Side-chain substitutions in a minibinder against the LPS export protein LptC

The site on LptC posed a twofold chemical problem: an exposed β-strand edge offered backbone groups in need of hydrogen-bond partners, while the adjoining strands presented a broad hydrophobic surface bordered by polar residues. A 64-residue minibinder had to accommodate both. Structures and outcomes alike were computed rather than measured, with each effect obtained by comparing how favorable the modelled interfaces appeared.

Target sequence: MFYRTFLVLFLAISFQSWSQEYEIKSEYVEINTRDNQVIYKGDVQFLSEQINFSSNKLVVDQKQEQFSAEGNPINISYIADGQQITGTSMKLELFQNVLSLSGNVQLITGNNKIASDSIVIKLNND

Starting binder sequence: DETRYFINIEKLENGKYKIILSVKDGDEYMEIEIESETVDPSAVLLLSGFLKALIQVIKKYLLN

Backbone model:
Amino acid sequence: MFYRTFLVLFLAISFQSWSQEYEIKSEYVEINTRDNQVIYKGDVQFLSEQINFSSNKLVVDQKQEQFSAEGNPINISYIADGQQITGTSMKLELFQNVLSLSGNVQLITGNNKIASDSIVIKLNND
Amino acid sequence: DETRYFINIEKLENGKYKIILSVKDGDEYMEIEIESETVDPSAVLLLSGFLKALIQVIKKYLLN
């Protein structure tokens, strides 16, 4: 009786310690295994060490290597090397190393602010 | 160790500005395009690292 209680506590602690690189929370998840697609809906939160974001909908299409998120707004935070950036947009999309933010985009770092209709970034030699 | 930046600003017919920041870091090349009613290219430069990190995180955790 005493040993069983001890084993449960050990397993719970060990499991939690090893699984935390990122986490996605949502109210609803749809998985299409044929297309390697996952759709998250309702208070979607992506949580990781450096980047967190929230949205209303998130679509991950691994077959097309495409990501899209929608929100009113999407909230994004970034923390690295003592730097903090926060941002909002209505859409966040990634396809073929092209990231776009659109719909009343605002990015803030310290006293600096970008306000724009859209931001598009392309990476080459990825 | 040498990173070079090129900024192009174009005034559009709709009264907005198209800002293109090109960043070369060795063999890597990054191009950031912003359409905005105002011009602030130095703020774009400060945020280039964040935008790259956002791509890397999405690809690493979600699209790998």

In the starting model, the binder's third strand paired with the target strand running from Asp117 to Asn124. Its helix lay across the hydrophobic surface, reaching from target Ile114 at one end to target Tyr22 and Phe67 at the other. Each step introduced a mutation into the parent sequence, meaning the best binder up to that point.

Step 1. Leu46Val, in the helix, left predicted affinity essentially unchanged. Leucine had only grazed target Gln83 and Asn112, and valine made similarly marginal contact with these and Thr109. Neither aliphatic side chain appeared to contribute much at this polar border, and leucine was retained.

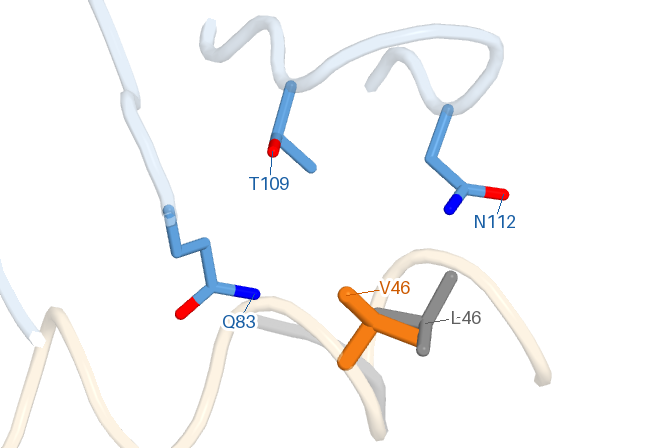
Leu46Val near target Gln83, Thr109 and Asn112, with the old side chain in gray, the new one in orange and target residues in blue. Each close-up shows one of several predicted models, with close polar atoms joined by dashes; the text counts only contacts that most of the models share.

Step 2. Leu54Lys, in the middle of the helix, caused a large decrease in predicted affinity. Leucine had rested against target Ile51 and Leu99, whereas the lysine variant could not be placed on the target with confidence. The likely cause was the cost of burying a charge among hydrocarbon side chains. The mutation was discarded.

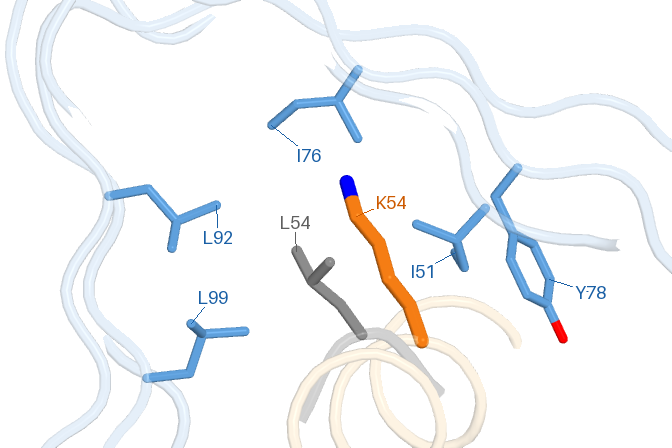
Leu54Lys with target Ile51, Ile76, Tyr78, Leu92 and Leu99.

Step 3. Predicted affinity increased with Ile55His, at the next helix position. Histidine preserved the contacts of isoleucine with target Leu94, Leu99, Ile121 and Leu123, and also reached target Asn97, hydrogen bonding to its backbone. Binder Leu51, Leu54 and Ile58 gained packing against target Leu107, Ile76 and Leu92, respectively. A ring able both to pack and to hydrogen bond plausibly suited this edge of the hydrophobic surface. The variant became the parent sequence.

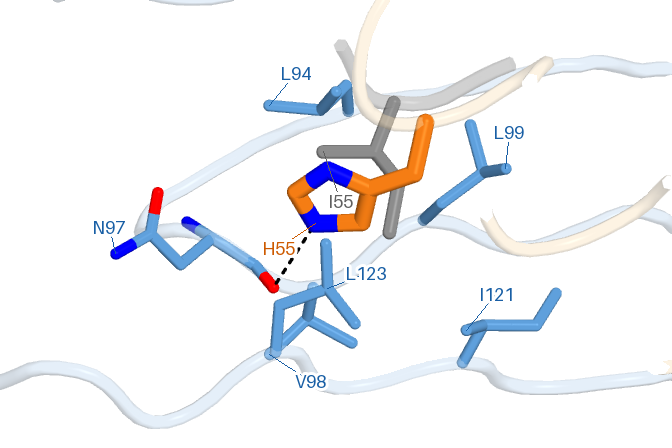
Ile55His among target Leu94, Asn97, Leu99, Ile121 and Leu123.

Step 4. His55Tyr made little difference to predicted affinity. Tyrosine kept the hydrogen bond to the backbone of target Asn97 and added another to that residue, but no longer touched target Ile121. Packing on target Leu123 was gained by binder Glu28 and lost by binder Lys52. Either polar ring seemed adequate, and histidine stayed.

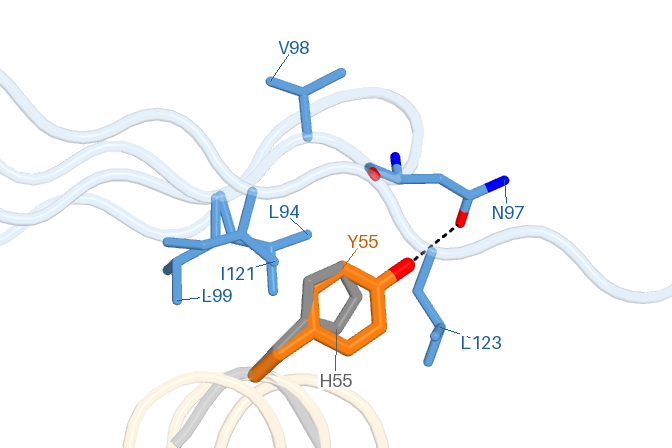
His55Tyr among target Leu94, Asn97, Leu99, Ile121 and Leu123.

Step 5. Tyr61Arg, near the end of the helix, decreased predicted affinity. Tyrosine had packed against target Glu21, Tyr22 and Phe46, with its backbone hydrogen bonded to Tyr22. Arginine formed a salt bridge with Glu21 and still touched Tyr22, but lost Phe46 and the backbone bond. Binder Phe50, Leu51 and Leu54 also lost some packing. In this parent sequence, an exposed ion pair apparently did not offset those losses, and tyrosine was kept.

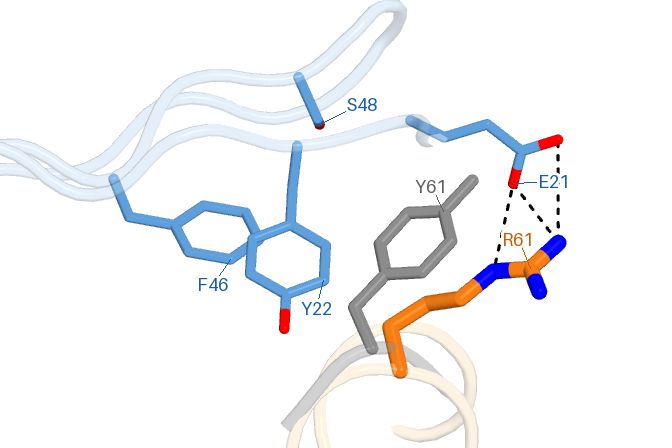
Tyr61Arg beside target Glu21, Tyr22 and Phe46.

Step 6. Predicted affinity held steady with Asp27Ser, in the loop preceding the third strand. Aspartate had been in faint contact with target Asn124 and Asn125, and serine merely brushed target Asp126. The charge probably mattered little so far toward the periphery, and the mutation was not adopted.

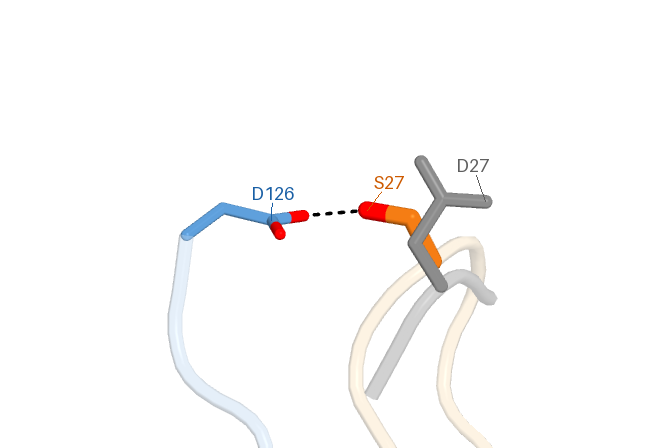
Asp27Ser near target Asp126.

Step 7. Leu46Lys produced an increase in predicted affinity. In the current parent sequence, leucine packed against target Asn112; lysine maintained that contact and added a hydrogen bond to the same residue. Its amino group presumably offered the asparagine a polar partner that neither leucine nor valine could supply. Lys46 was carried forward alongside His55.

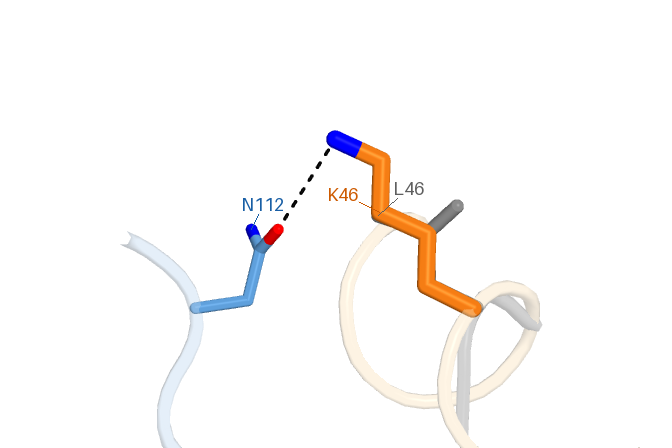
Leu46Lys beside target Asn112.

Step 8. Leu47Phe, in the helix, had no appreciable effect on predicted affinity. Phenylalanine retained the contacts of leucine with target Ile85, Leu107, Thr109 and Ile114, and extended to Ile108, Asn112 and Lys113. Binder Glu31 gained a salt bridge with target Lys122, while binder Ser36 lost its hydrogen bond to the backbone of target Ala115. The larger ring was accommodated without evident benefit, so leucine remained.

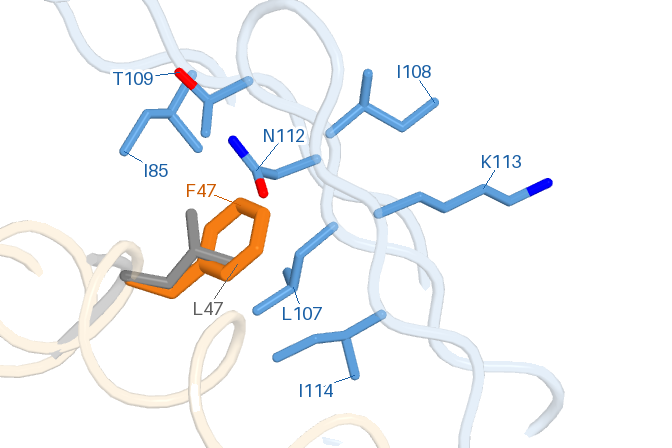
Leu47Phe with target Ile85, Leu107, Thr109, Asn112 and Ile114.

Step 9. His55Tyr, now in the presence of Lys46, again gave about the same predicted affinity. Tyrosine packed against target Leu94, Asn97, Leu99 and Leu123 but not Ile121. It hydrogen bonded to Asn97, although the bond that histidine made to that residue's backbone was absent. A polar link to Asn97 may thus have mattered more than its exact geometry. The parent sequence was unchanged.

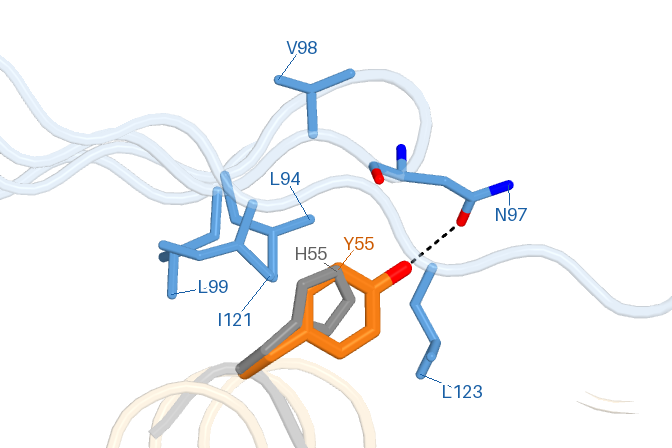
His55Tyr with target Leu94, Asn97, Leu99, Ile121 and Leu123.

Step 10. On the Lys46 parent sequence, Tyr61Arg was roughly neutral for predicted affinity. Arginine touched target Gln20 and Tyr22, giving up the tyrosine's hydrogen bonds to Glu21 and Tyr22 and its packing on target Phe46. The central helix lost the same packing as in step 5, but binder Lys59 gained a salt bridge with target Glu65, and the backbone of binder Lys46 bonded to target Gln83. These gains may have compensated, suggesting that the cost of arginine depended on context. Tyrosine was retained.

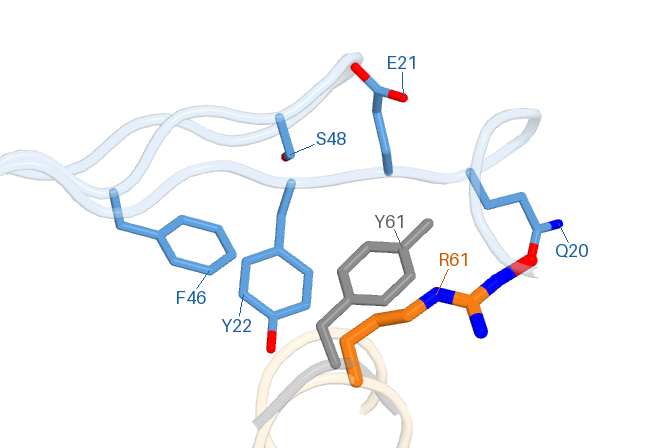
Tyr61Arg near target Gln20, Glu21, Tyr22 and Phe46.

Step 11. No clear shift in predicted affinity followed Asp27Asn. Slight contact with target Asn124 gave way to equally slight contact with Asn125. As with serine, removing the charge from this loop seemed immaterial, and aspartate stayed.

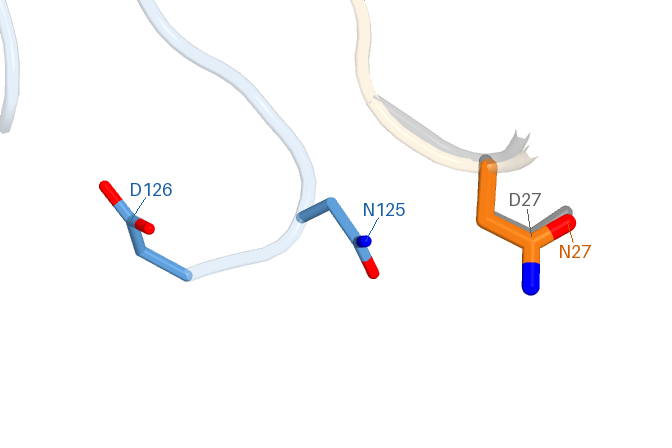
Asp27Asn near target Asn125 and Asp126.

Step 12. Predicted affinity decreased with Leu62Ile, at the end of the helix. Isoleucine still packed against target Phe46, Val60 and Phe67 and kept the backbone hydrogen bond to target Gln62, but lost contact with target Tyr22. Binder Phe50, Leu51 and Leu54 also shed contacts, though the same losses had been tolerated in step 10. The β-branched isomer probably fitted this pocket less well, and it was rejected.

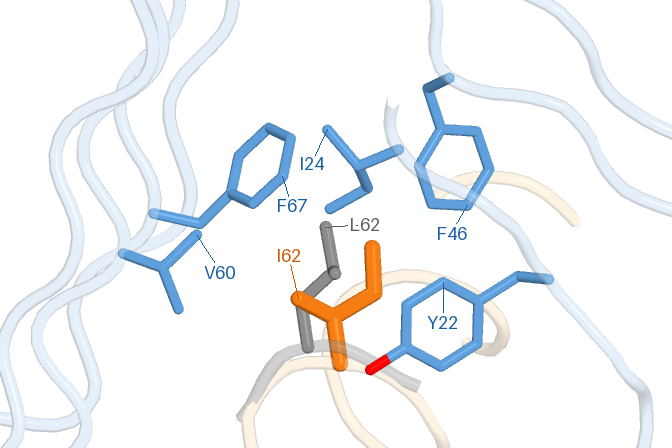
Leu62Ile among target Tyr22, Phe46, Val60 and Phe67.

Step 13. Ala43Arg, early in the helix, led to a decrease in predicted affinity. Like alanine, arginine packed against target Asn112 and Ile114, and it added a hydrogen bond to the backbone of target Lys113. However, binder Lys46 lost both its packing and its hydrogen bond with Asn112. A bulky cation one helical turn away may have crowded or repelled the lysine. Alanine was kept.

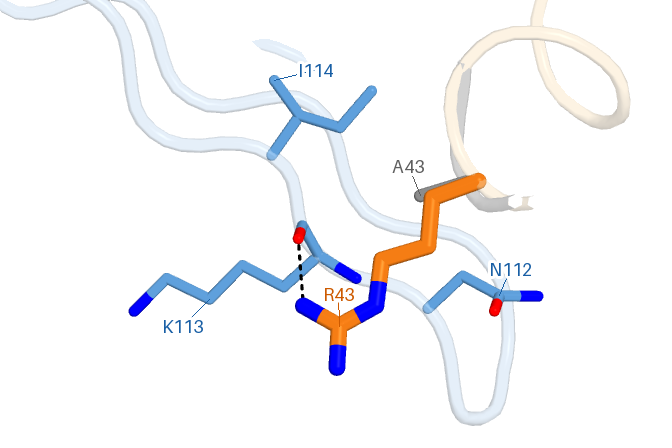
Ala43Arg beside target Asn112, Lys113 and Ile114.

Step 14. Met30Leu, in the third strand, increased predicted affinity. Methionine had touched target Ile121 and Leu123, whereas leucine touched only Leu123. Binder Glu28 and Gln56 gained packing on Leu123 and binder Glu31 formed a salt bridge with target Lys122, while binder Lys46 lost its packing on target Asn112. The shorter side chain may have let its neighbors settle closer, but the contacts did not fully explain the gain, since some had also appeared in neutral steps. Leu30 entered the parent sequence.

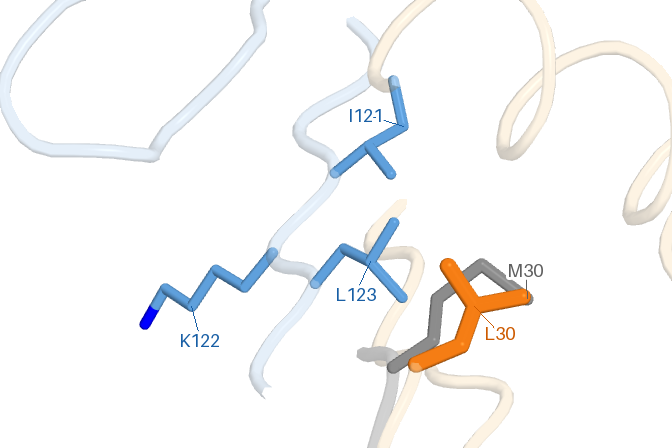
Met30Leu opposite target Ile121, Lys122 and Leu123.

Step 15. A large decrease in predicted affinity resulted from Glu31Pro, in the same strand. Glutamate had engaged target Lys122 through both backbone hydrogen bonding and a salt bridge; with proline, no reliable model of the complex emerged. Proline lacks an amide hydrogen and restricts the backbone, so it most likely disrupted the strand pairing. The mutation was discarded.

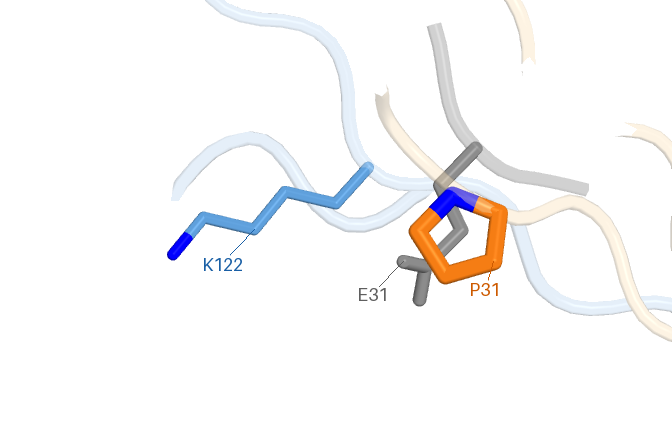
Glu31Pro opposite target Lys122.

Step 16. With His55Leu, predicted affinity decreased. Leucine packed against target Leu94, Leu99 and Leu123 but lost Ile121 and all contact with Asn97. Backbone pairing between binder Glu35 and target Ser118 also disappeared. Histidine was retained, and the series suggested that hydrogen bonding to Asn97 distinguished the favored polar rings from isoleucine and leucine.

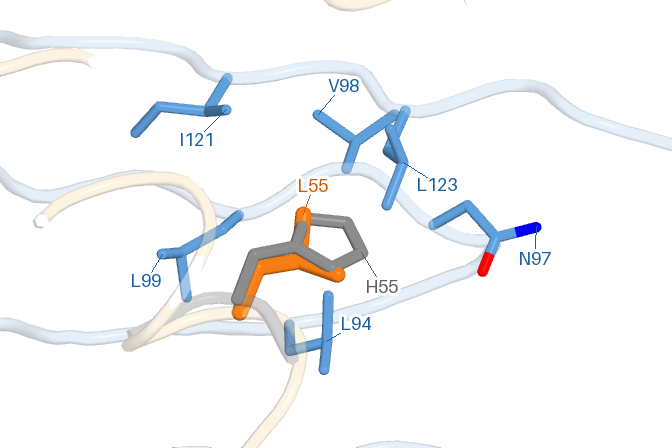
His55Leu among target Leu94, Asn97, Leu99, Ile121 and Leu123.

Step 17. Leu62Asp decreased predicted affinity. The packing of leucine against target Phe46, Val60 and Phe67 and its backbone hydrogen bond to target Gln62 were replaced by contact with target Leu94 alone. Farther away, binder Lys46 lost its hydrogen bond to target Asn112. A short carboxylate was presumably unsuited to a hydrophobic pocket that had discriminated even against isoleucine, and leucine remained.

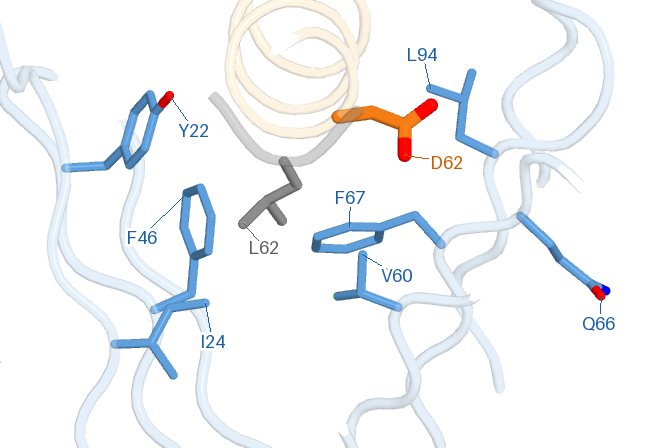
Leu62Asp with target Phe46, Val60, Phe67 and Leu94.

Step 18. Predicted affinity decreased with Glu28Leu, at the start of the third strand. Both side chains packed against target Leu123, so the added hydrophobicity brought no new partner. Binder Glu31 lost its salt bridge with target Lys122, and the backbone of binder Glu35 lost a hydrogen bond to target Ser116. The effect may have been an indirect shift along the strand, and glutamate was kept.

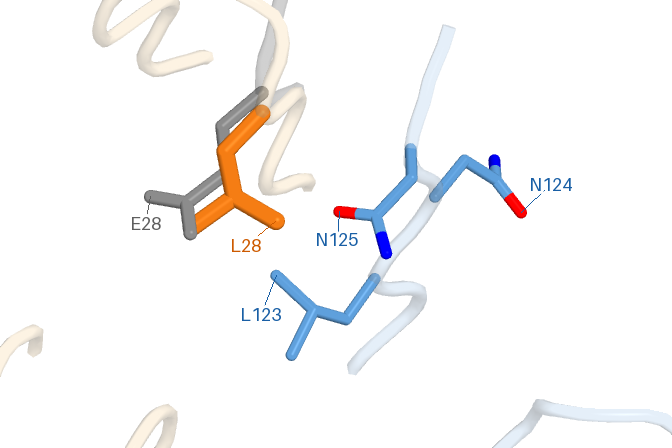
Glu28Leu near target Leu123, Asn124 and Asn125.

The best design overall was that of step 14, which combined Met30Leu, Leu46Lys and Ile55His. Its interface was modelled with confidence, and its predicted affinity showed a large increase over the start.

Final binder sequence: DETRYFINIEKLENGKYKIILSVKDGDEYLEIEIESETVDPSAVLKLSGFLKALHQVIKKYLLN

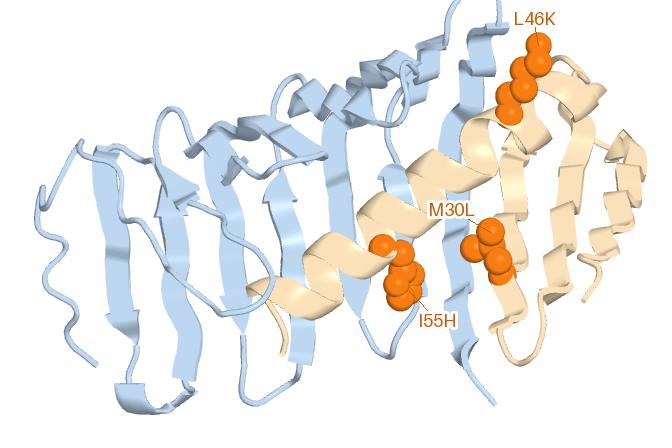
The final complex, with the target in pale blue, the binder in pale orange and the side chains that differed from the start as orange spheres.

Taken together, the predictions favored a binder that paired with the target's strand edge and covered the adjacent surface with a hydrophobic helix face. Binder positions 29, 31, 33 and 35 carried the backbone pairing, with Glu31 also meeting target Lys122, and leucine was preferred to methionine at position 30. On the helix, the predictions favored leucine at 54 and 62, and leucine or phenylalanine at 47. Binder Phe50, Leu51, Val57 and Ile58 completed this face but were not varied.

At the borders, the predictions favored side chains that could hydrogen bond: lysine at binder position 46 for target Asn112, and histidine or tyrosine at 55 for target Asn97. Tyrosine was the safer choice at 61, while loop position 27 tolerated each small polar residue tried. The changes to avoid, according to the models, were proline within the paired strand, charge at 54 or 62, β-branching at 62, arginine in place of the small Ala43, leucine at 28 and a purely aliphatic side chain at 55.